A binder for the AraC effector-binding domain-containing protein from Paenibacillus faces a mixed surface. Aromatic and aliphatic side chains lie among acids, bases and polar loops, so covering the greasy patches risks burying polar groups without partners.

Target sequence: MTVLTDFVQTRICEMDDIALVGFTGEGLEQENALFDQLNARSNEVANKKNDYEYMVIEGNPPTLVVAVEVAENGAVPEGMVSYTIPQGSYVVFSFESRFIGDFWAHVCTPENQAAYKIDLSKPRFEIFTKELQAQKRIEWYIPVR

Starting minibinder: QLGYSPEERRYLMFARMIASVLVNAIAFGIPEEEAERRLREILREYPELEPEARRAIETLRAFRQ

This is the structural model for those sequences.
């Protein structure tokens, strides 16, 4: 516990479904290419709800969805996909981006998984905002059992 | 990741790749030898993250005890 409380803030967040439109790819090495595609074509997405970007990671081997939130599902531009982050309870870990490698090693310990009741087998996601970027902070949303 | 420098984007991507090896090994039962192989591939491209990869494998070992 000591290491997480030294550099990580946590909160429980109850979330409604989040409707996303964007791009998908296999393997985390696709991250930057997927964001480049999103940035080039995000103006094709109608009904964007905010100016945030989302990255969802799920499965083994991992797949990524890199997307923007829409107010409601509508037409999906050619080559894009829709994805819905399910409503539910999530633990949110907030920390400075420089700790990302240390964070995952610490949260994955049996003690911390039990303490936070996280489910690493379910999709997890990150929300990118201008405020978080300016602060160089990362917020990971992980489903709670 | 709009707004990050190219250096920051590269660091974060490789750090997430290391994390994914650990998470998937725990969540889906990937053998330690395979996890080590995947980490070595990542470190070939970004050797500065060797301490993070070492901690990931140590965490996996502790989880499985």
């Amino acid at each position: 516990m000591t290491v997480l409380t030294d550099f990580v803030q946590t909160r429980i967040c109850e979330m409604d479904d989040i409707a996303l439109v964007g791009f998908t790819g296999e393997g985390l090495e696709q991250e930057n290419a997927l964001f480049d595609q999103l940035n080039a074509r995000s103006n094709e997405v109608a009904n964007k709800k905010n100016d945030y970007e989302y990255m969802v990671i799920e499965g083994n081997p991992p797949t990524l969805v890199v997307a923007v939130e829409v107010a409601e599902n509508g037409a999906v531009p050619e080559g894009m996909v829709s994805y819905t982050i399910p409503q539910g309870s999530y633990v949110v870990f907030s920390f400075e981006s420089r700790f990302i490698g240390d964070f995952w090693a610490h949260v994955c310990t049996p003690e911390n998984q039990a303490a936070y009741k996280i489910d690493l087998s379910k999709p997890r996601f990150e929300i990118f905002t201008k405020e978080l970027q300016a602060q160089k902070r990362i917020e990971w949303y992980i489903p709670v059992r | 990741q709009l707004g990050y420098s190219p250096e920051e984007r590269r660091y974060l991507m490789f750090a997430r790749m290391i994390a994914s090896v650990l998470v998937n090994a725990i969540a889906f039962g990937i053998p330690e030898e395979e996890a080590e192989r995947r980490l070595r591939e990542i470190l070939r491209e970004y050797p500065e993250l060797e301490p993070e990869a070492r901690r990931a494998i140590e965490t996996l070992r502790a989880f499985r005890q």

Every structure and every effect on binding described here comes from computation, not experiment. Swapped positions always belong to the binder, and the residues they touch to the target.

## Mutant 1

The swaps are Y to H at position 11, V to I at 23, F to V at 28 and F to W at 63. In helix 1, Y11 touches R98 and I100, V23 meets W104, L120 and R124, and F28 covers G59 and N60. In helix 3, F63 rests on P110.

The result is a predicted loss. W63 gains contacts, but H11 and V28 only graze the target, suggesting that the larger rings are missed.

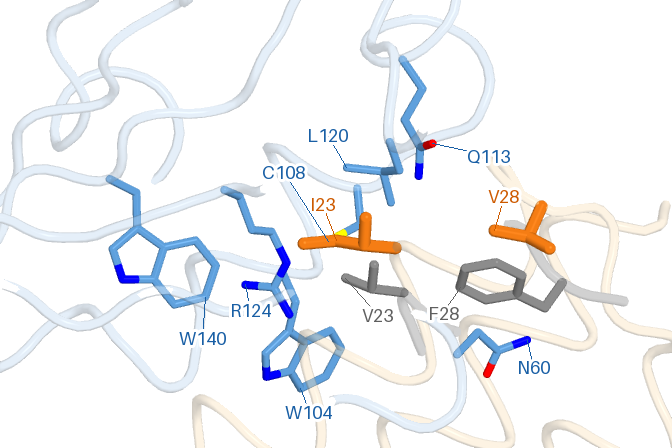
V to I at 23 and F to V at 28, with old side chains gray, new ones orange, and target residues including N60 and L120 blue. Throughout, dashed lines are the polar contacts of just the one model drawn; the text goes by what most predictions agree on, which may be fewer bonds.

## Mutant 2

Helix 1 takes N to K at position 24 and I to T at 26. N24 hydrogen-bonds to N60 and the G59 backbone, while I26 lies against C108.

This is a far poorer predicted binder. K24 loses the backbone bond, and T26 trades nonpolar contact for a hydrogen bond to Q113. Either could be responsible.

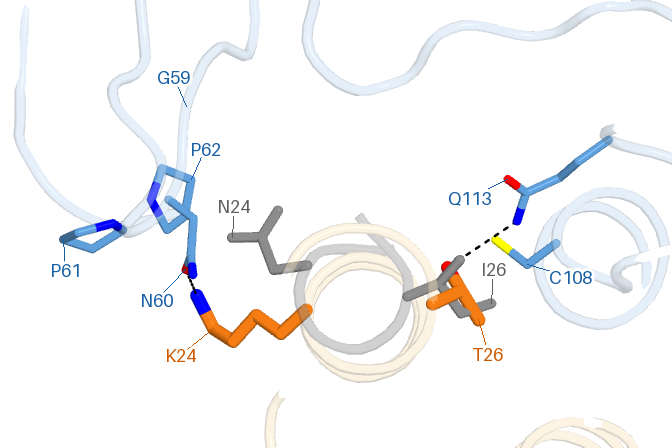
N to K at 24 and I to T at 26, with target G59, N60 and C108.

## Mutant 3

R to K at position 10 and I to Q at 30 alter residues that merely brush N32 and N60, respectively.

Predicted binding is essentially unchanged. Both replacements stay peripheral, which probably explains the tolerance.

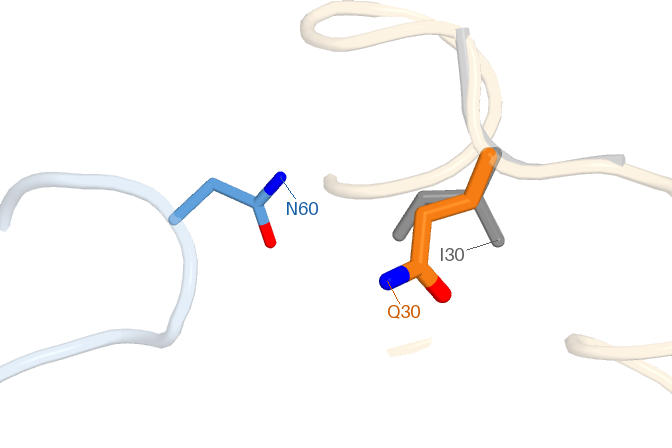
I to Q at 30, beside target N60.

## Mutant 4

This mutant combines A to N at position 19, N to Q at 24, A to V at 35 and E to R at 36. A19 touches W104 and N24 bonds to G59 and N60; the other two, in helix 2, lack steady contacts.

The prediction stays level. N19 adds a hydrogen bond to the I100 backbone, and Q24 keeps both loop bonds, so a longer amide apparently serves there.

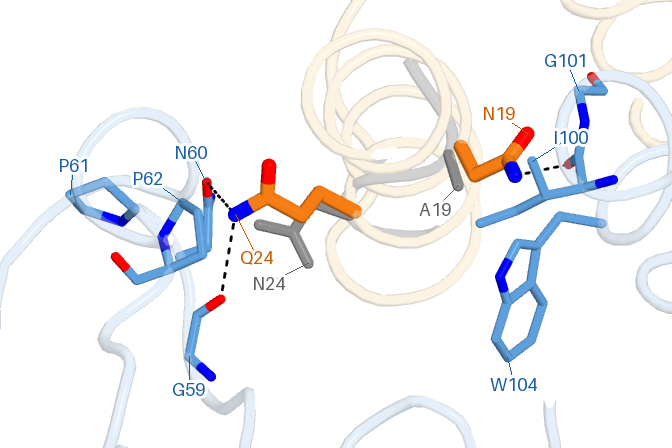
N to Q at 24 and A to N at 19, with target G59, N60 and W104.

## Mutant 5

Next come Y to N at position 11, V to W at 23, A to F at 27 and F to V at 63. Y11 contacts R98 and I100, V23 and A27 share L120, and F63 meets P110.

A predicted loss follows. The new rings both reach I118, but N11 lets go of the target, perhaps outweighing the added packing.

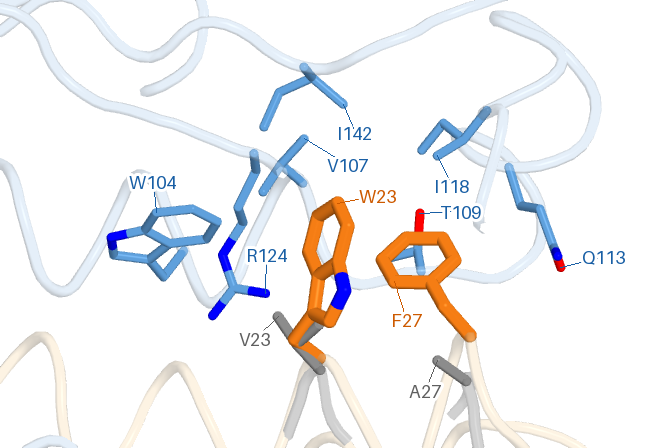
V to W at 23 and A to F at 27, with target W104 and I118.

## Mutant 6

The swaps are V to A at position 23, A to R at 27, F to H at 28 and F to I at 63. The originals' partners include W104, S121, G59 and P110, respectively.

The predicted loss is large. A23 retains only W104, R27 bonds to the L120 backbone, H28 leaves G59, and binder N24 loses its loop contacts. A weakened hold on that loop may be the cause.

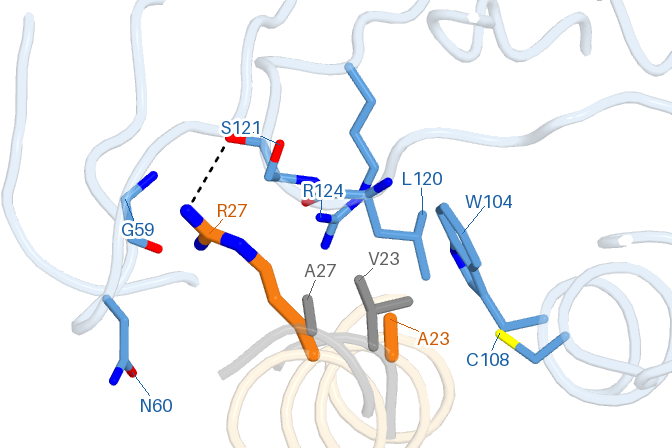
A to R at 27 and V to A at 23, with target W104, L120 and S121.

## Mutant 7

R to Q at position 9 joins L to M at 22, E to D at 52 and R to H at 55. R9 and R55 form salt bridges with D36 and D102, L22 touches C108, and E52 touches G101.

This is a much poorer predicted binder. D52 and H55 reach W104, but both bridges vanish and M22 makes little contact. Lost charge pairing and looser packing plausibly combine.

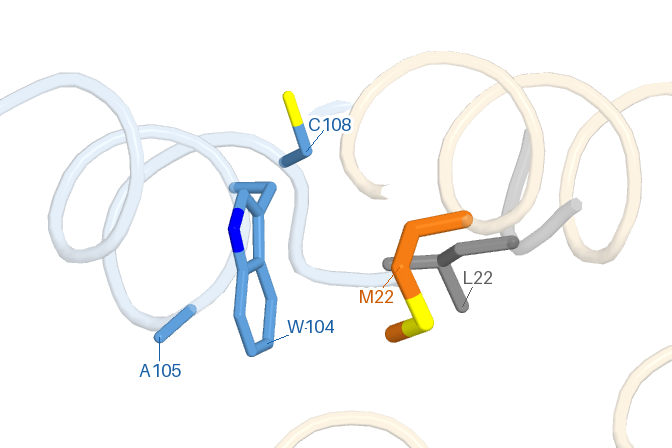
L to M at 22, with target W104, A105 and C108.

## Mutant 8

V to A at position 23 shortens the residue against W104, L120 and R124, while F to Y at 63 adds a hydroxyl to the ring on P110.

Predicted binding holds steady, although both new residues make only glancing contact. A new hydrogen bond from binder S20 to target R124 may compensate.

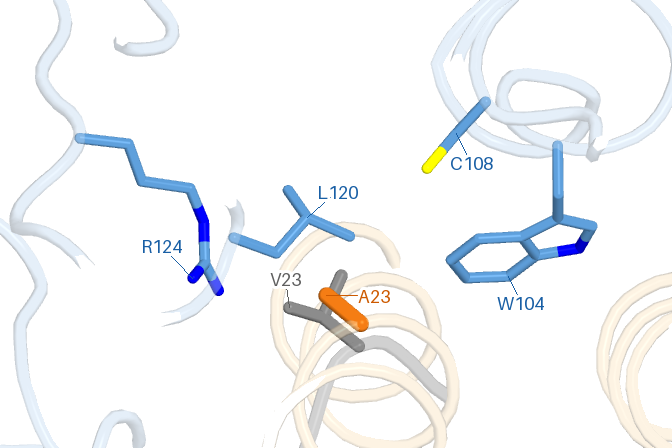
V to A at 23, with target W104, L120 and R124.

## Mutant 9

The swaps are L to D at position 2, L to I at 12, R to I at 16 and A to V at 19. L2 is peripheral, L12 touches I100 and A19 touches W104. R16 lies against M55 and W140 and forms salt bridges with E31 and E126.

The predicted loss is severe, and no reliable pose emerges. Removing the partner of two acids is the likeliest cause, though it is not tested alone.

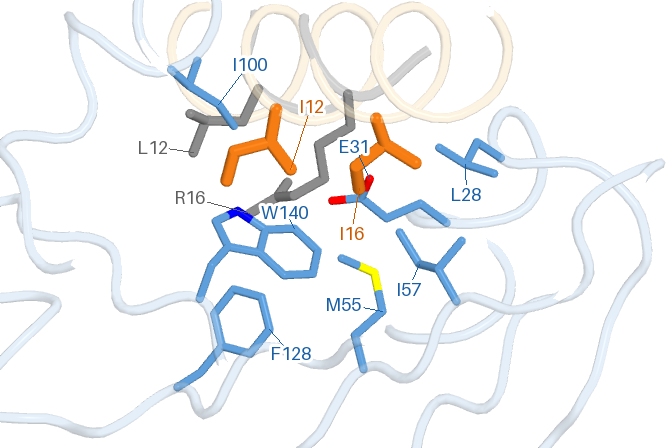
R to I at 16 and L to I at 12, laid onto the earlier pose, with target E31, I100 and W140.

## Mutant 10

L to N at position 2 accompanies A to G at 19, E to R at 45 and T to V at 59. L2 and E45 contribute little contact, A19 meets W104, and T59 spans A105 and C108.

Neither gain nor loss is predicted. G19 and V59 pack less, possibly offset by new hydrogen bonds from binder S20 and N24 to target R124.

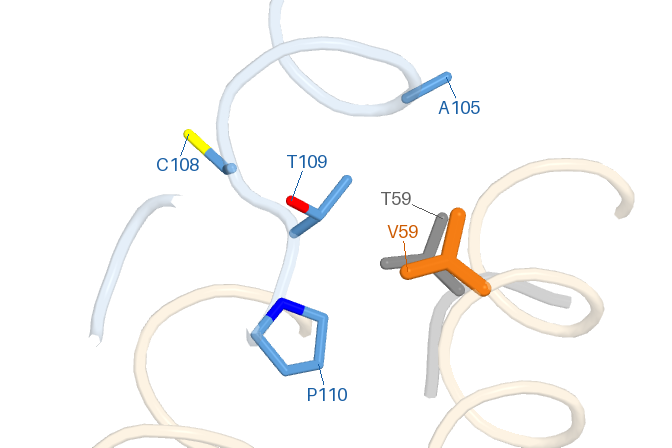
T to V at 59, with target A105 and C108.

## Mutant 11

L to Y at position 22 changes a contact with C108, and F to N at 28 replaces the ring over G59 and N60.

The mutant is a far poorer predicted binder and cannot be placed with confidence. Tyrosine may crowd its site, while asparagine may cover the loop poorly.

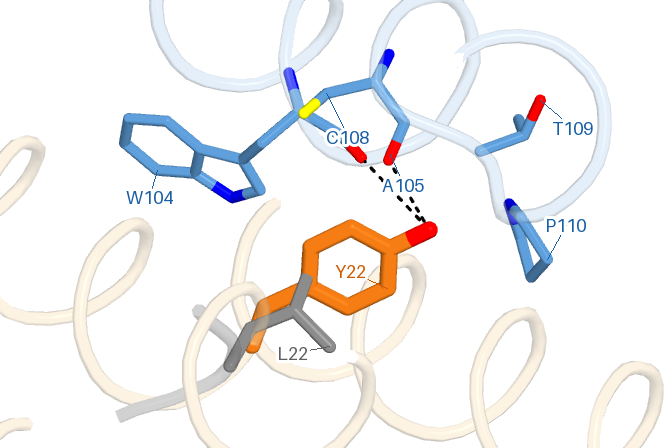
L to Y at 22, with target W104 and C108.

## Mutant 12

The starting design, still the best so far, receives Q to M at position 1 and A to G at 19. Q1, in the opening loop, hydrogen-bonds to E31 and touches F35; A19 touches W104.

This is a predicted gain, and both swaps carry forward. M1 lies against F35 and F128, while G19 only skims W104. Methionine's flexible, nonpolar chain plausibly suits the two rings, but neither swap is isolated.

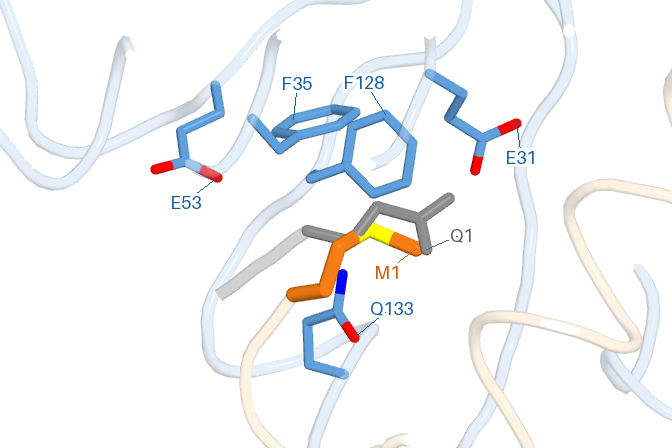
Q to M at 1, with target E31, F35 and F128.

## Mutant 13

The best design so far takes Y to E at position 11, M to E at 13, G to H at 19 and E to V at 52. Y11 covers I100, M13 lies along E29 and E31, G19 skims W104, and E52 sits by G101 and D102.

A large predicted loss results, with no dependable pose. E13 may be repelled by the target's acids, and E11 probably suits nonpolar I100 badly.

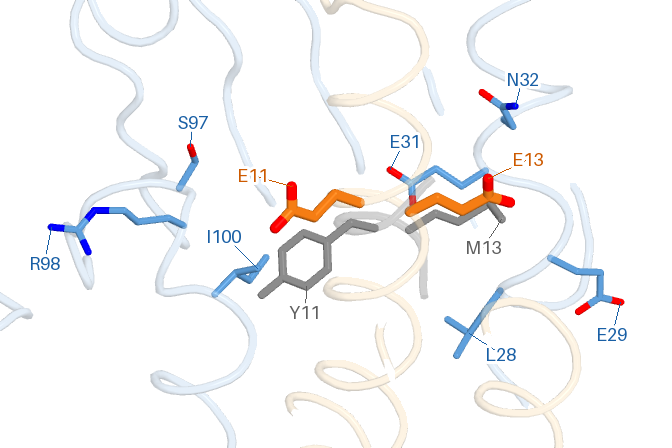
M to E at 13 and Y to E at 11, with target E29, E31 and I100.

## Mutant 14

The swaps are L to E at position 2, Y to S at 4, S to M at 20 and V to I at 23. L2 grazes Q133, Y4 rests on S97, Q133 and K136, S20 meets L28, and V23 touches W104, L120 and R124.

This is a much poorer predicted binder. Yet E2 and S4 bond to Q133, M20 adds I57 and W104, and I23 keeps the same partners. The contacts leave the loss unexplained, though the missing ring may matter.

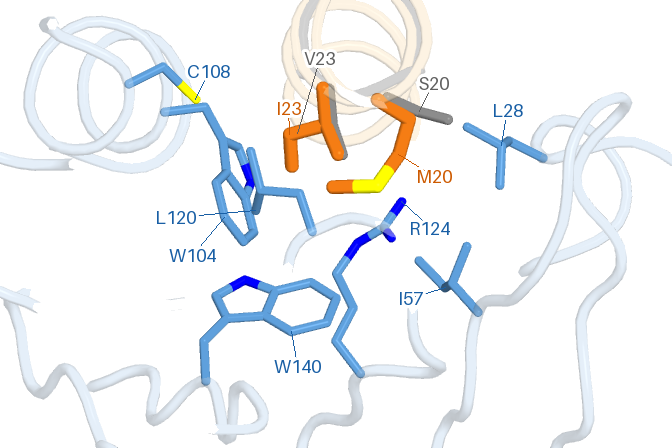
V to I at 23 and S to M at 20, with target L28, I57 and W104.

## Mutant 15

Y to W at position 11 comes with A to Q at 15, P to G at 51 and E to D at 52. Y11 and A15 touch I100, P51 has no steady partner, and E52 sits on G101, near the acid D102.

The mutant is a better predicted binder, and all four swaps are kept. W11 covers R98 and I100, Q15 stays on I100, D52 withdraws, and binder R55 gains a bond to the G101 backbone. Broader packing and eased repulsion may both help.

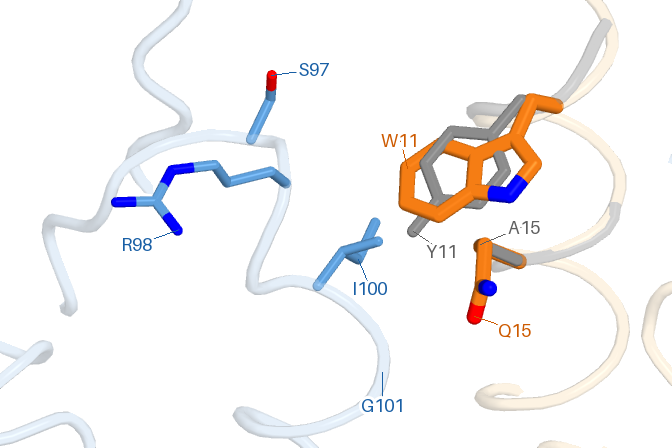
Y to W at 11 and A to Q at 15, with target R98 and I100.

## Mutant 16

The swaps are L to K at position 2, L to Y at 12, M to E at 13 and I to K at 30. L2 and I30 are peripheral, L12 touches S97 and I100, and M13 touches E29, E31 and N32.

The predicted loss is large. Y12 bonds to S97 but leaves I100, and binder Y4 loses S97 and K136, suggesting competition between the tyrosines. E13 bonds to N32 but may repel E29.

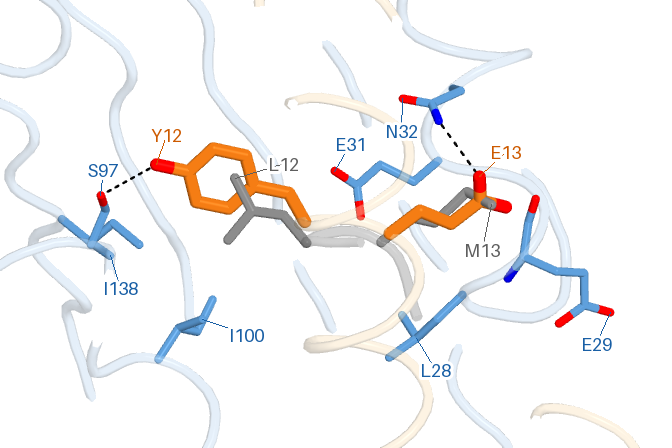
M to E at 13 and L to Y at 12, with target E29, N32 and S97.

## What this target wants

The best design overall is mutant 15, which includes both swaps from mutant 12. It is a far better predicted binder than the start, with a confidently modelled interface.

Final sequence: MLGYSPEERRWLMFQRMIGSVLVNAIAFGIPEEEAERRLREILREYPELEGDARRAIETLRAFRQ

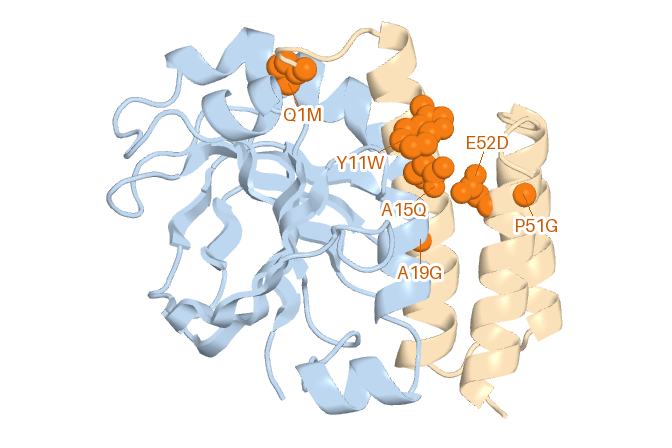
The final complex, with the target pale blue, the binder pale orange, and side chains that differ from the start as orange spheres.

The predictions favor an interface carried by helix 1, with binder R16 pairing with target E31 and E126, supported from helix 3 by R55 pairing with D102. They favor binder aromatics at 4, 11 and 28, nonpolar side chains at 1, 12, 13, 22 and 26, and an amide at 24 that reaches the target's G59 backbone. Binder positions 19 and 23 can be small, and peripheral 10, 30, 35 and 36 tolerate some change.

They disfavor acids facing target E29, E31 or D102, small replacements for the favored rings, and loss of either key arginine. Added bulk or hydrogen bonds do not ensure a predicted gain. Because every mutant combines swaps, each preference remains an inference.